A histidine on a helix, next to a strand bearing isoleucine and threonine, marks the site where a nanobody is modelled against its target, an archaeal DUF4258 domain-containing protein.

Target sequence: MDINDIKEKIQINDYEISLHALEKSFERKIWKDDIEHAIMNGEIIEDYKDDKPYPSCLICGKTRDMQPIHIVCTYPPIVRIITIYFPDKDKWIDYKIRIK

Starting nanobody: EVQLVESGGGLVQTGGSLRLSCTASGSISDFYNLGWYRQVPGTQYELVAGINMFGETSYEDSVKGRFTISRDNAKNTLYLQMNSLKPEDTGMYYCAGKLLEPYEDSWGQGTQVTVSS

Backbone model:
Amino acid sequence: MDINDIKEKIQINDYEISLHALEKSFERKIWKDDIEHAIMNGEIIEDYKDDKPYPSCLICGKTRDMQPIHIVCTYPPIVRIITIYFPDKDKWIDYKIRIK
Amino acid sequence: EVQLVESGGGLVQTGGSLRLSCTASGSISDFYNLGWYRQVPGTQYELVAGINMFGETSYEDSVKGRFTISRDNAKNTLYLQMNSLKPEDTGMYYCAGKLLEPYEDSWGQGTQVTVSS
């Protein structure tokens, strides 16, 4: 599973934004276009292919104004945005590598 | 920081039932998914049952129809109802899941389930 499978769904608007992710996007002023931009230009930084009931991944990308964001989503056949947040620089090297 | 704490394990005869509970120091609604894993010492962890924040569930084949996972956000509790228990269900049962923010695993310390003949 790779990010291109997710990007294909994003490009045709065949994905869901969970209520939780929608609430966080509103609170944090991260718009739908920013989510799409971040995925289309981002990378999977952690892959949880064995998660149940469904696999998930953590994507790091940037908003249209170049702020790093983290997006958690599932893989096809149903791409669902689970949550979004601005990564804490104290917990991530270059916003991509988890600091233990 | 977030702690998961299991309870409800014990000794039970074949054919009996147990109900495991798991609580979080914060809120179980802070988790994308939660599940029950089991291990006999010296073996790999086995996912028994999982549930995500949308109520979708998954069960290991050997427990389907016998075990039921559920979550009650109002009581801040994840449950595993275990019916028709067999000796092969014996093991240490762990509550574990993925926190939403930051997106990471969290594990409890486990509760022992022993099923006698």

All structures and outcomes here come from comparing computer predictions, not from measurement. Numbering runs sequentially along each chain. Each variant changes the running best binder, initially the starting nanobody.

## Variant 1: M53V

Problem: M53, in CDR2, rests against target H20. Predict which way M53V shifts affinity.

Solution: Downward; predicted affinity drops sharply. Valine keeps no steady target contact, and binder N52 and F54 lose packing too. The short, branched side chain probably cannot reach the histidine.

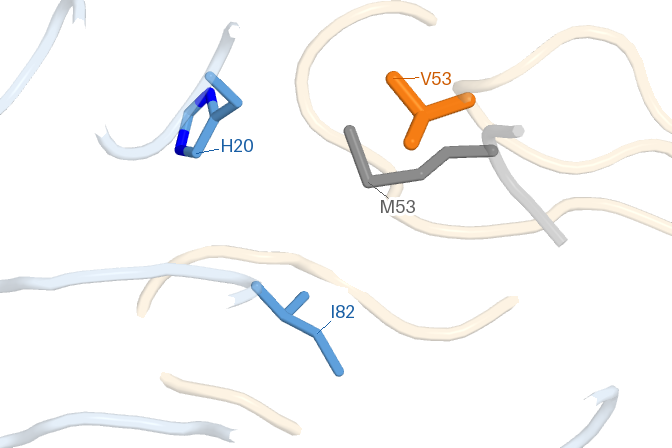
M53V near H20 and I82, with the old side chain gray, the new one orange and target residues blue. Each close-up shows one of several predicted models, with close polar atoms joined by dashes; the description keeps to bonds found in a majority of the models.

## Variant 2: Y32I

Problem: Y32, in CDR1, lies against target I82. Could you say whether Y32I is favourable?

Solution: No, it is predicted to be strongly unfavourable. No reliable binding pose emerges, so contacts cannot explain the result. Isoleucine's branching close to the backbone may fit this loop poorly.

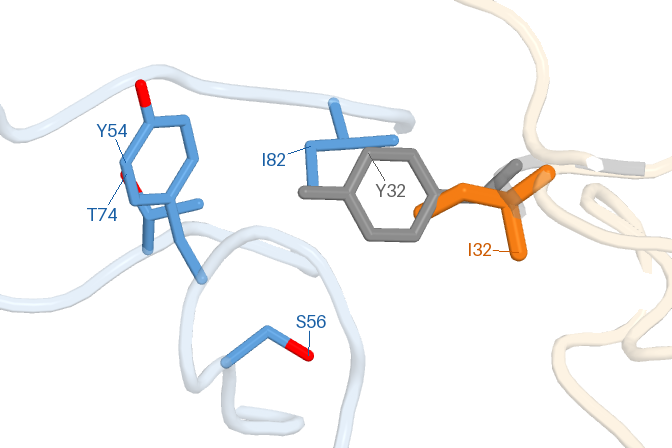
Y32I with target Y54, S56, T74 and I82.

## Variant 3: M53F and L100D

Problem: M53 touches target H20, and L100, in CDR3, touches target H20 and T83. Does combining M53F and L100D damage the interface?

Solution: Yes, predicted binding suffers badly, and the model cannot place the binder confidently. Burying aspartate's charge could be costly, but this variant alone cannot separate the changes.

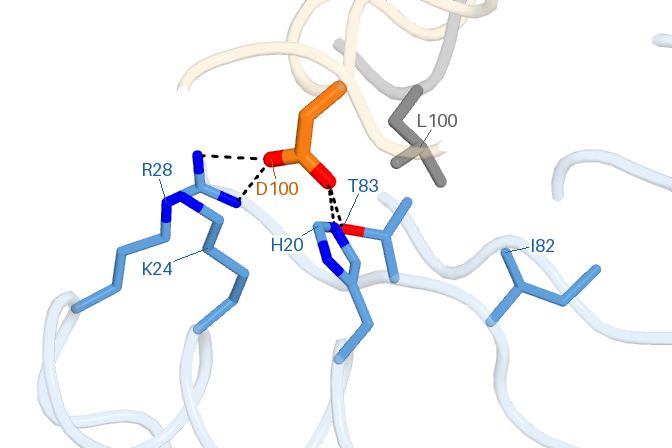
L100D with target H20, I82 and T83.

## Variant 4: Y32G

Problem: Y32G removes the side chain that meets target I82. Which way does affinity move?

Solution: Neither way; predicted affinity is about the same. Glycine has no steady target contact, while binder M53 gains target S18 and binder P102 gains target Y85. The tyrosine seems dispensable, so Y32I probably suffers from what isoleucine adds.

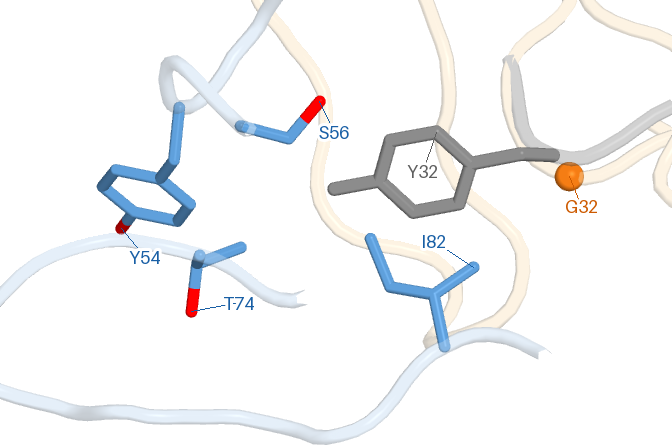
Y32G with target Y54, S56, T74 and I82.

## Variant 5: L100N

Problem: L100 sits against target H20 and T83. Is L100N a favourable change?

Solution: No, the prediction is much worse, with no dependable pose. Asparagine is near leucine's size but polar, which suggests that this spot needs nonpolar packing.

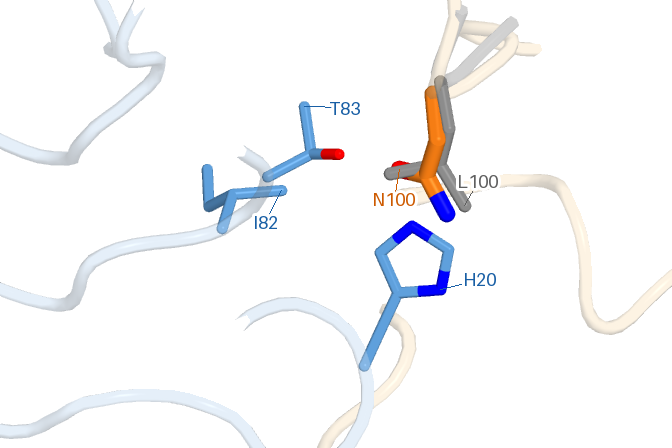
L100N with target H20, I82 and T83.

## Variant 6: E101W

Problem: E101, in CDR3, forms a salt bridge with target R28 and touches target Y85. Would E101W harm the interface?

Solution: Yes, modelled binding suffers greatly, and the binder's placement becomes uncertain. Losing the charge pair, adding a bulky ring, or both could be responsible.

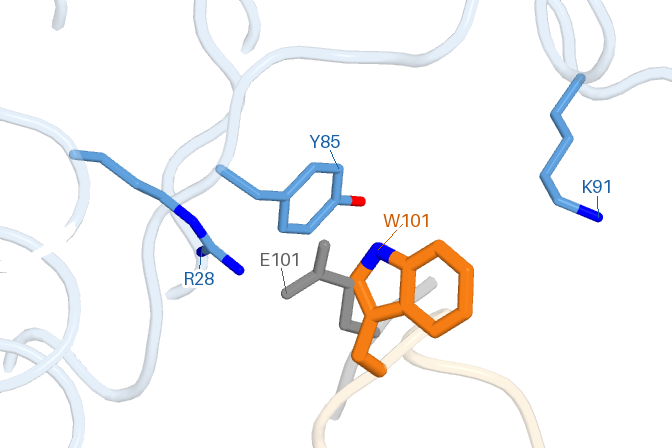
E101W with target R28, Y85 and K91.

## Variant 7: M53F

Problem: M53 contacts only H20 on the target. Predict how M53F alone shifts affinity.

Solution: Upward; predicted affinity rises. Phenylalanine keeps target H20 and adds S18 and I82, its broad ring probably filling space that methionine leaves open. This points to L100D as the trouble in variant 3. M53F joins the running best.

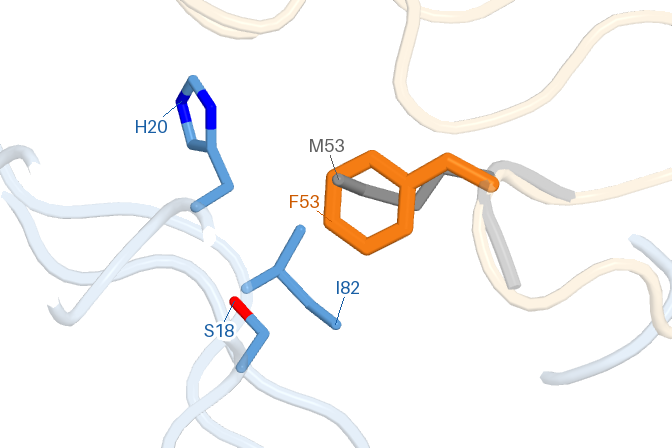
M53F with target S18, H20 and I82.

## Variant 8: S58F

Problem: S58, in CDR2, touches P53 in a target loop. Can you say whether S58F is favourable?

Solution: Yes, it is predicted to be favourable. The ring covers target K52 as well as P53. Proline and the lysine's hydrocarbon stem offer nonpolar surface, which apparently outweighs a lost hydrogen bond from binder N33. S58F is carried forward.

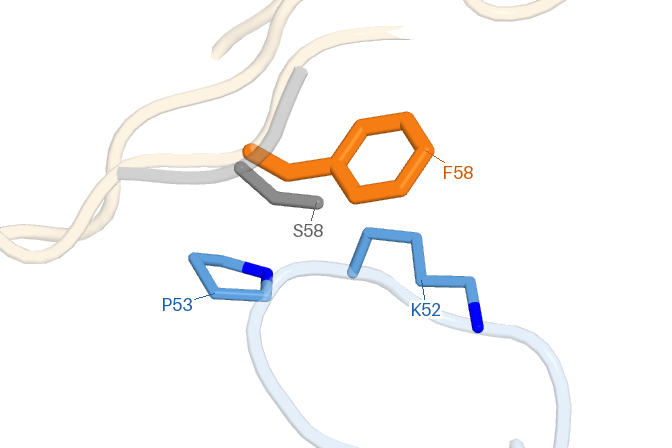
S58F with target K52 and P53.

## Variant 9: E56W and E104Q

Problem: E56, in CDR2, lies on target Y54 and pairs with target R80. E104, in CDR3, pairs with target R98. Do E56W and E104Q together damage the interface?

Solution: Yes, predicted binding falls steeply. W56 touches only target P53, and Q104 keeps a hydrogen bond to target R98. Both salt bridges go and three CDR2 neighbours lose contacts. Tryptophan may crowd the loop, though neither change is isolated.

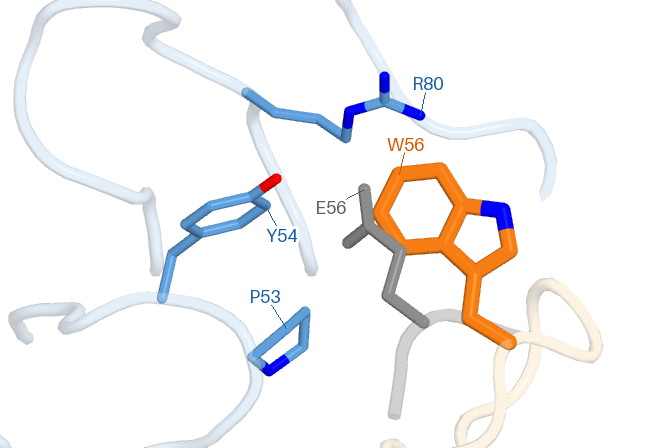
E56W with target P53, Y54 and R80.

## Variant 10: F54W and Y103W

Problem: F54, in CDR2, meets target S18, R80 and I82. Y103, in CDR3, packs against target Y48 and V72, with backbone hydrogen bonds to target Y85 and R98. Where do F54W and Y103W take affinity?

Solution: Upward, in the prediction. W54 keeps the same partners. W103 hydrogen-bonds to target Y48 and spreads over Y48, V72, I82, T83 and Y85, while binder E101 gains a salt bridge to target K24. Fuller coverage of the strands is a plausible reason, but the credit belongs to the pair. Both enter the running best.

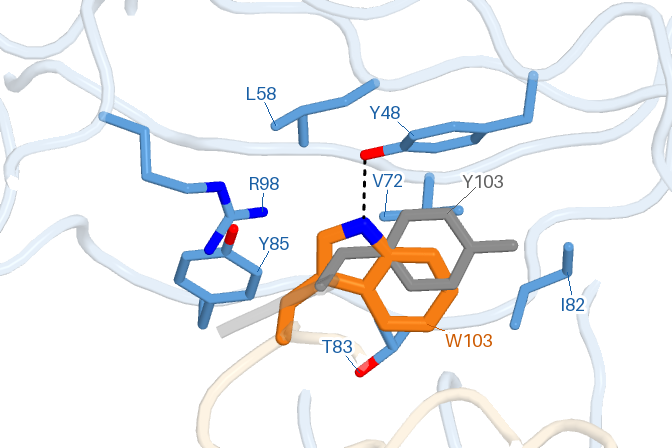
Y103W with target Y48, V72, I82, T83 and Y85.

## Variant 11: L100G

Problem: L100 still rests on target H20 and T83. Is L100G favourable?

Solution: No, it is strongly unfavourable in the model. Glycine only grazes target Y85, the binder shifts, and its E101 loses target K24. Leucine's bulk probably helps seat CDR3.

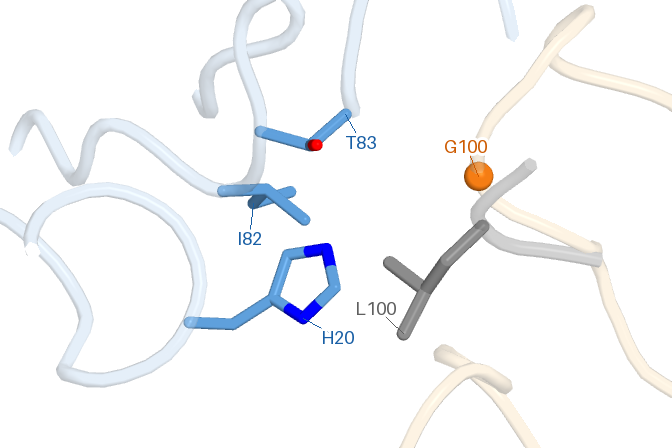
L100G with target H20, I82 and T83.

## Variant 12: E56V

Problem: E56 touches target Y54 and bridges to target R80. Would you expect E56V to damage the interface?

Solution: No, predicted binding holds. Valine gives up the salt bridge but lies against target P53 and Y54. Packing may compensate, so losing this bridge is unlikely to explain variant 9 by itself.

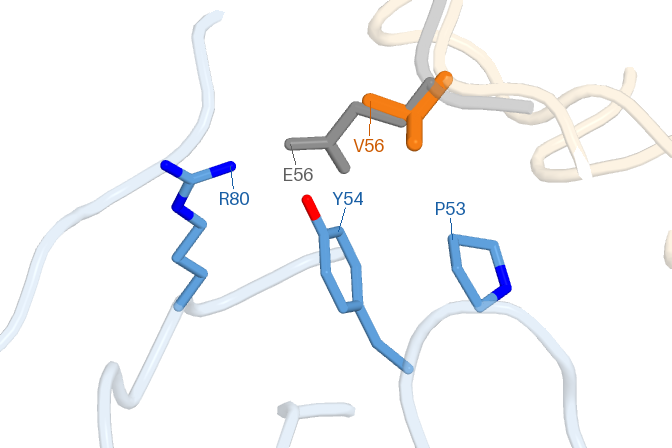
E56V with target P53, Y54 and R80.

## Variant 13: L100R and E104I

Problem: L100 contacts target H20 and T83, while E104 now only brushes target R98. Predict the effect of L100R with E104I.

Solution: Predicted affinity drops sharply, and no trustworthy pose remains. Given the other changes at 100, arginine is the likelier cause, although E104I may contribute.

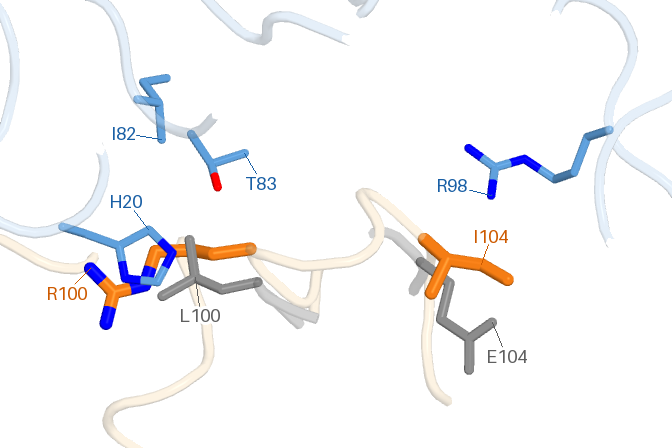
L100R and E104I with target H20, I82, T83 and R98.

## Variant 14: L100H

Problem: L100H puts a ring where leucine meets target H20 and T83. Is that favourable?

Solution: No, predicted binding is far weaker, without a settled pose. Bulk alone seems insufficient, since flat, polar histidine reproduces neither leucine's shape nor its greasy surface.

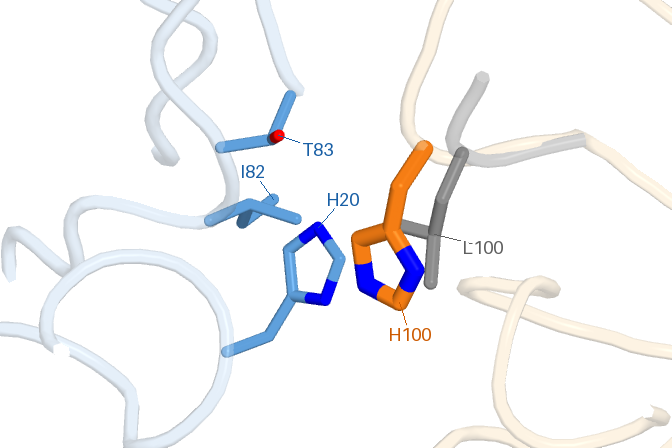
L100H with target H20, I82 and T83.

## Variant 15: E56D

Problem: E56D shortens the acid that contacts target Y54 and R80. Does the interface suffer?

Solution: No, binding is expected to hold. Aspartate keeps the salt bridge, touches target P53 and Y54, and hydrogen-bonds to the latter. These extras bring no clear gain, suggesting a position tolerant of smaller residues.

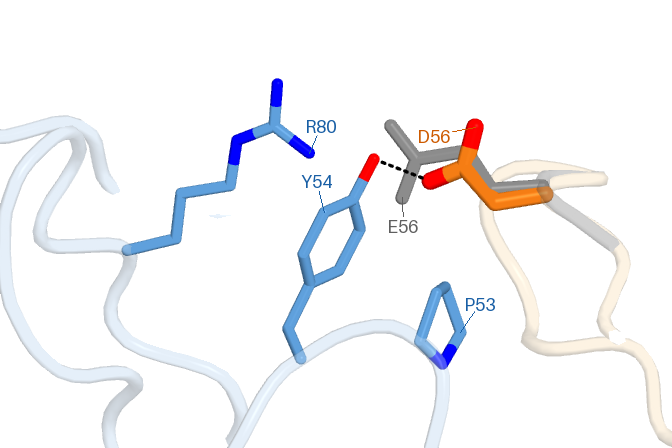
E56D with target P53, Y54 and R80.

## Variant 16: W103I

Problem: W103 spans target Y48, V72, I82, T83 and Y85. Which way does W103I shift affinity?

Solution: Downward; predicted affinity drops a long way. Isoleucine touches target Y48, L58 and V72, but loses the packing on I82, T83 and Y85 and the hydrogen bond to Y48. This broad surface appears to need an aromatic ring.

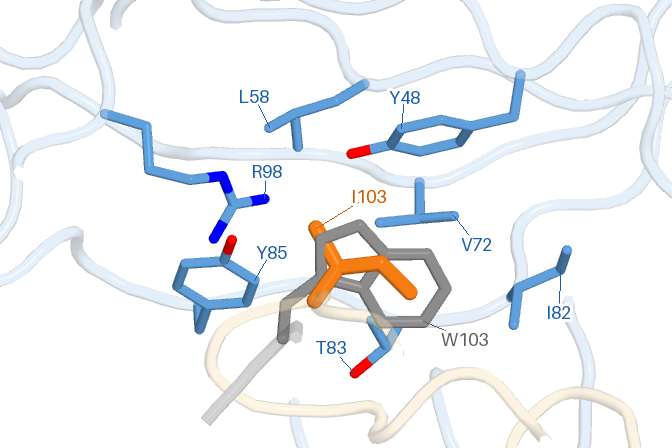
W103I with target Y48, L58, V72, I82, T83 and Y85.

## Variant 17: E101D

Problem: E101 forms salt bridges with target K24 and R28. Could you say whether E101D is favourable?

Solution: It is neutral in the prediction. Aspartate loses target K24 but keeps R28. Together with E101W, this suggests that an acid facing R28 matters more than the second bridge.

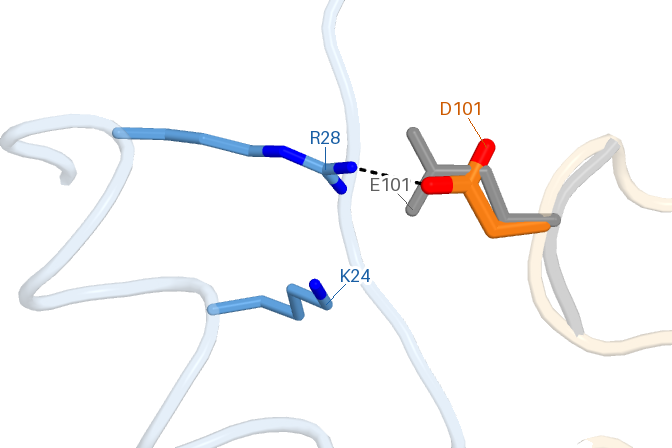
E101D with target K24 and R28.

## Variant 18: N33Q

Problem: N33, in CDR1, makes only glancing contact with target D51. Does N33Q damage the interface?

Solution: No, predicted binding stays about level. Glutamine just skims target D51 and K52, probably too lightly to matter.

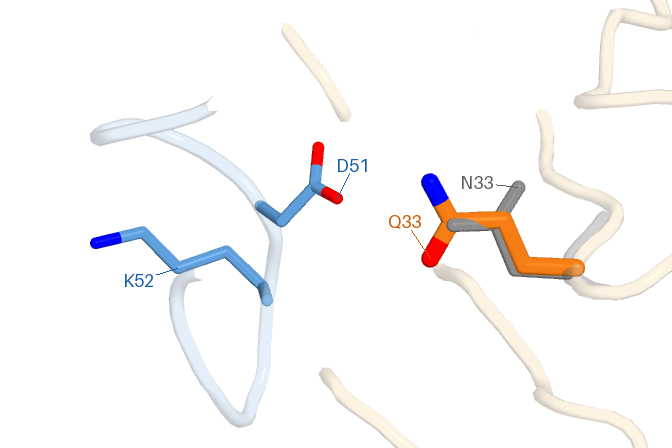
N33Q with target D51 and K52.

## Variant 19: N52S and F58Y

Problem: N52, in CDR2, lightly touches target P53 and Y54, and F58 rests on target K52. Predict how N52S with F58Y shifts affinity.

Solution: Downward; predicted affinity drops. S52 packs against target P53 and Y58 keeps target K52, but binder W54, E56 and W103 lose target S18, R80 and I82 respectively, while gaining other contacts. A subtle reseating may be responsible, and neither change can be singled out.

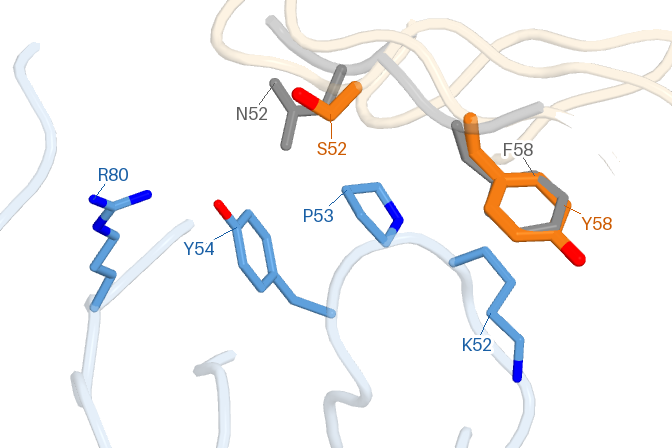
N52S and F58Y with target K52, P53, Y54 and R80.

## What the target wants

The best design is variant 10, carrying M53F, F54W, S58F and Y103W. Its interface is modelled confidently, and it is predicted to bind far better than the start.

Final nanobody: EVQLVESGGGLVQTGGSLRLSCTASGSISDFYNLGWYRQVPGTQYELVAGINFWGETFYEDSVKGRFTISRDNAKNTLYLQMNSLKPEDTGMYYCAGKLLEPWEDSWGQGTQVTVSS

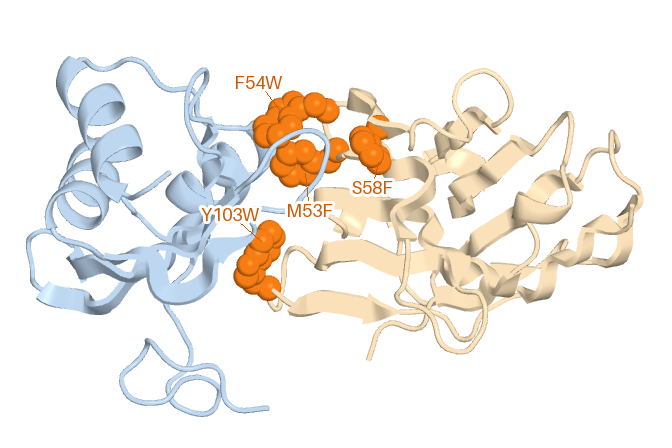
The final complex, with the target pale blue, the binder pale orange and side chains that differ from the start as orange spheres.

The predictions favor aromatic coverage of the target's strands and their neighbours. That means binder F53 against target S18, H20 and I82, binder F58 against target K52, and a large ring at 103 across target Y48, V72, I82, T83 and Y85. Tryptophans at 54 and 103 are supported as a pair. Leucine is favored at 100, against target H20 and T83, and an acid of either length at 101, facing target R28.

The binder has more freedom at 56, which accepts valine or aspartate, at 33, which accepts glutamine, and at 32, which accepts glycine. The predictions argue against glycine or polar and charged residues at 100, valine at 53, isoleucine at 32 or 103, and tryptophan at 101. They also disfavor the combinations E56W with E104Q and N52S with F58Y.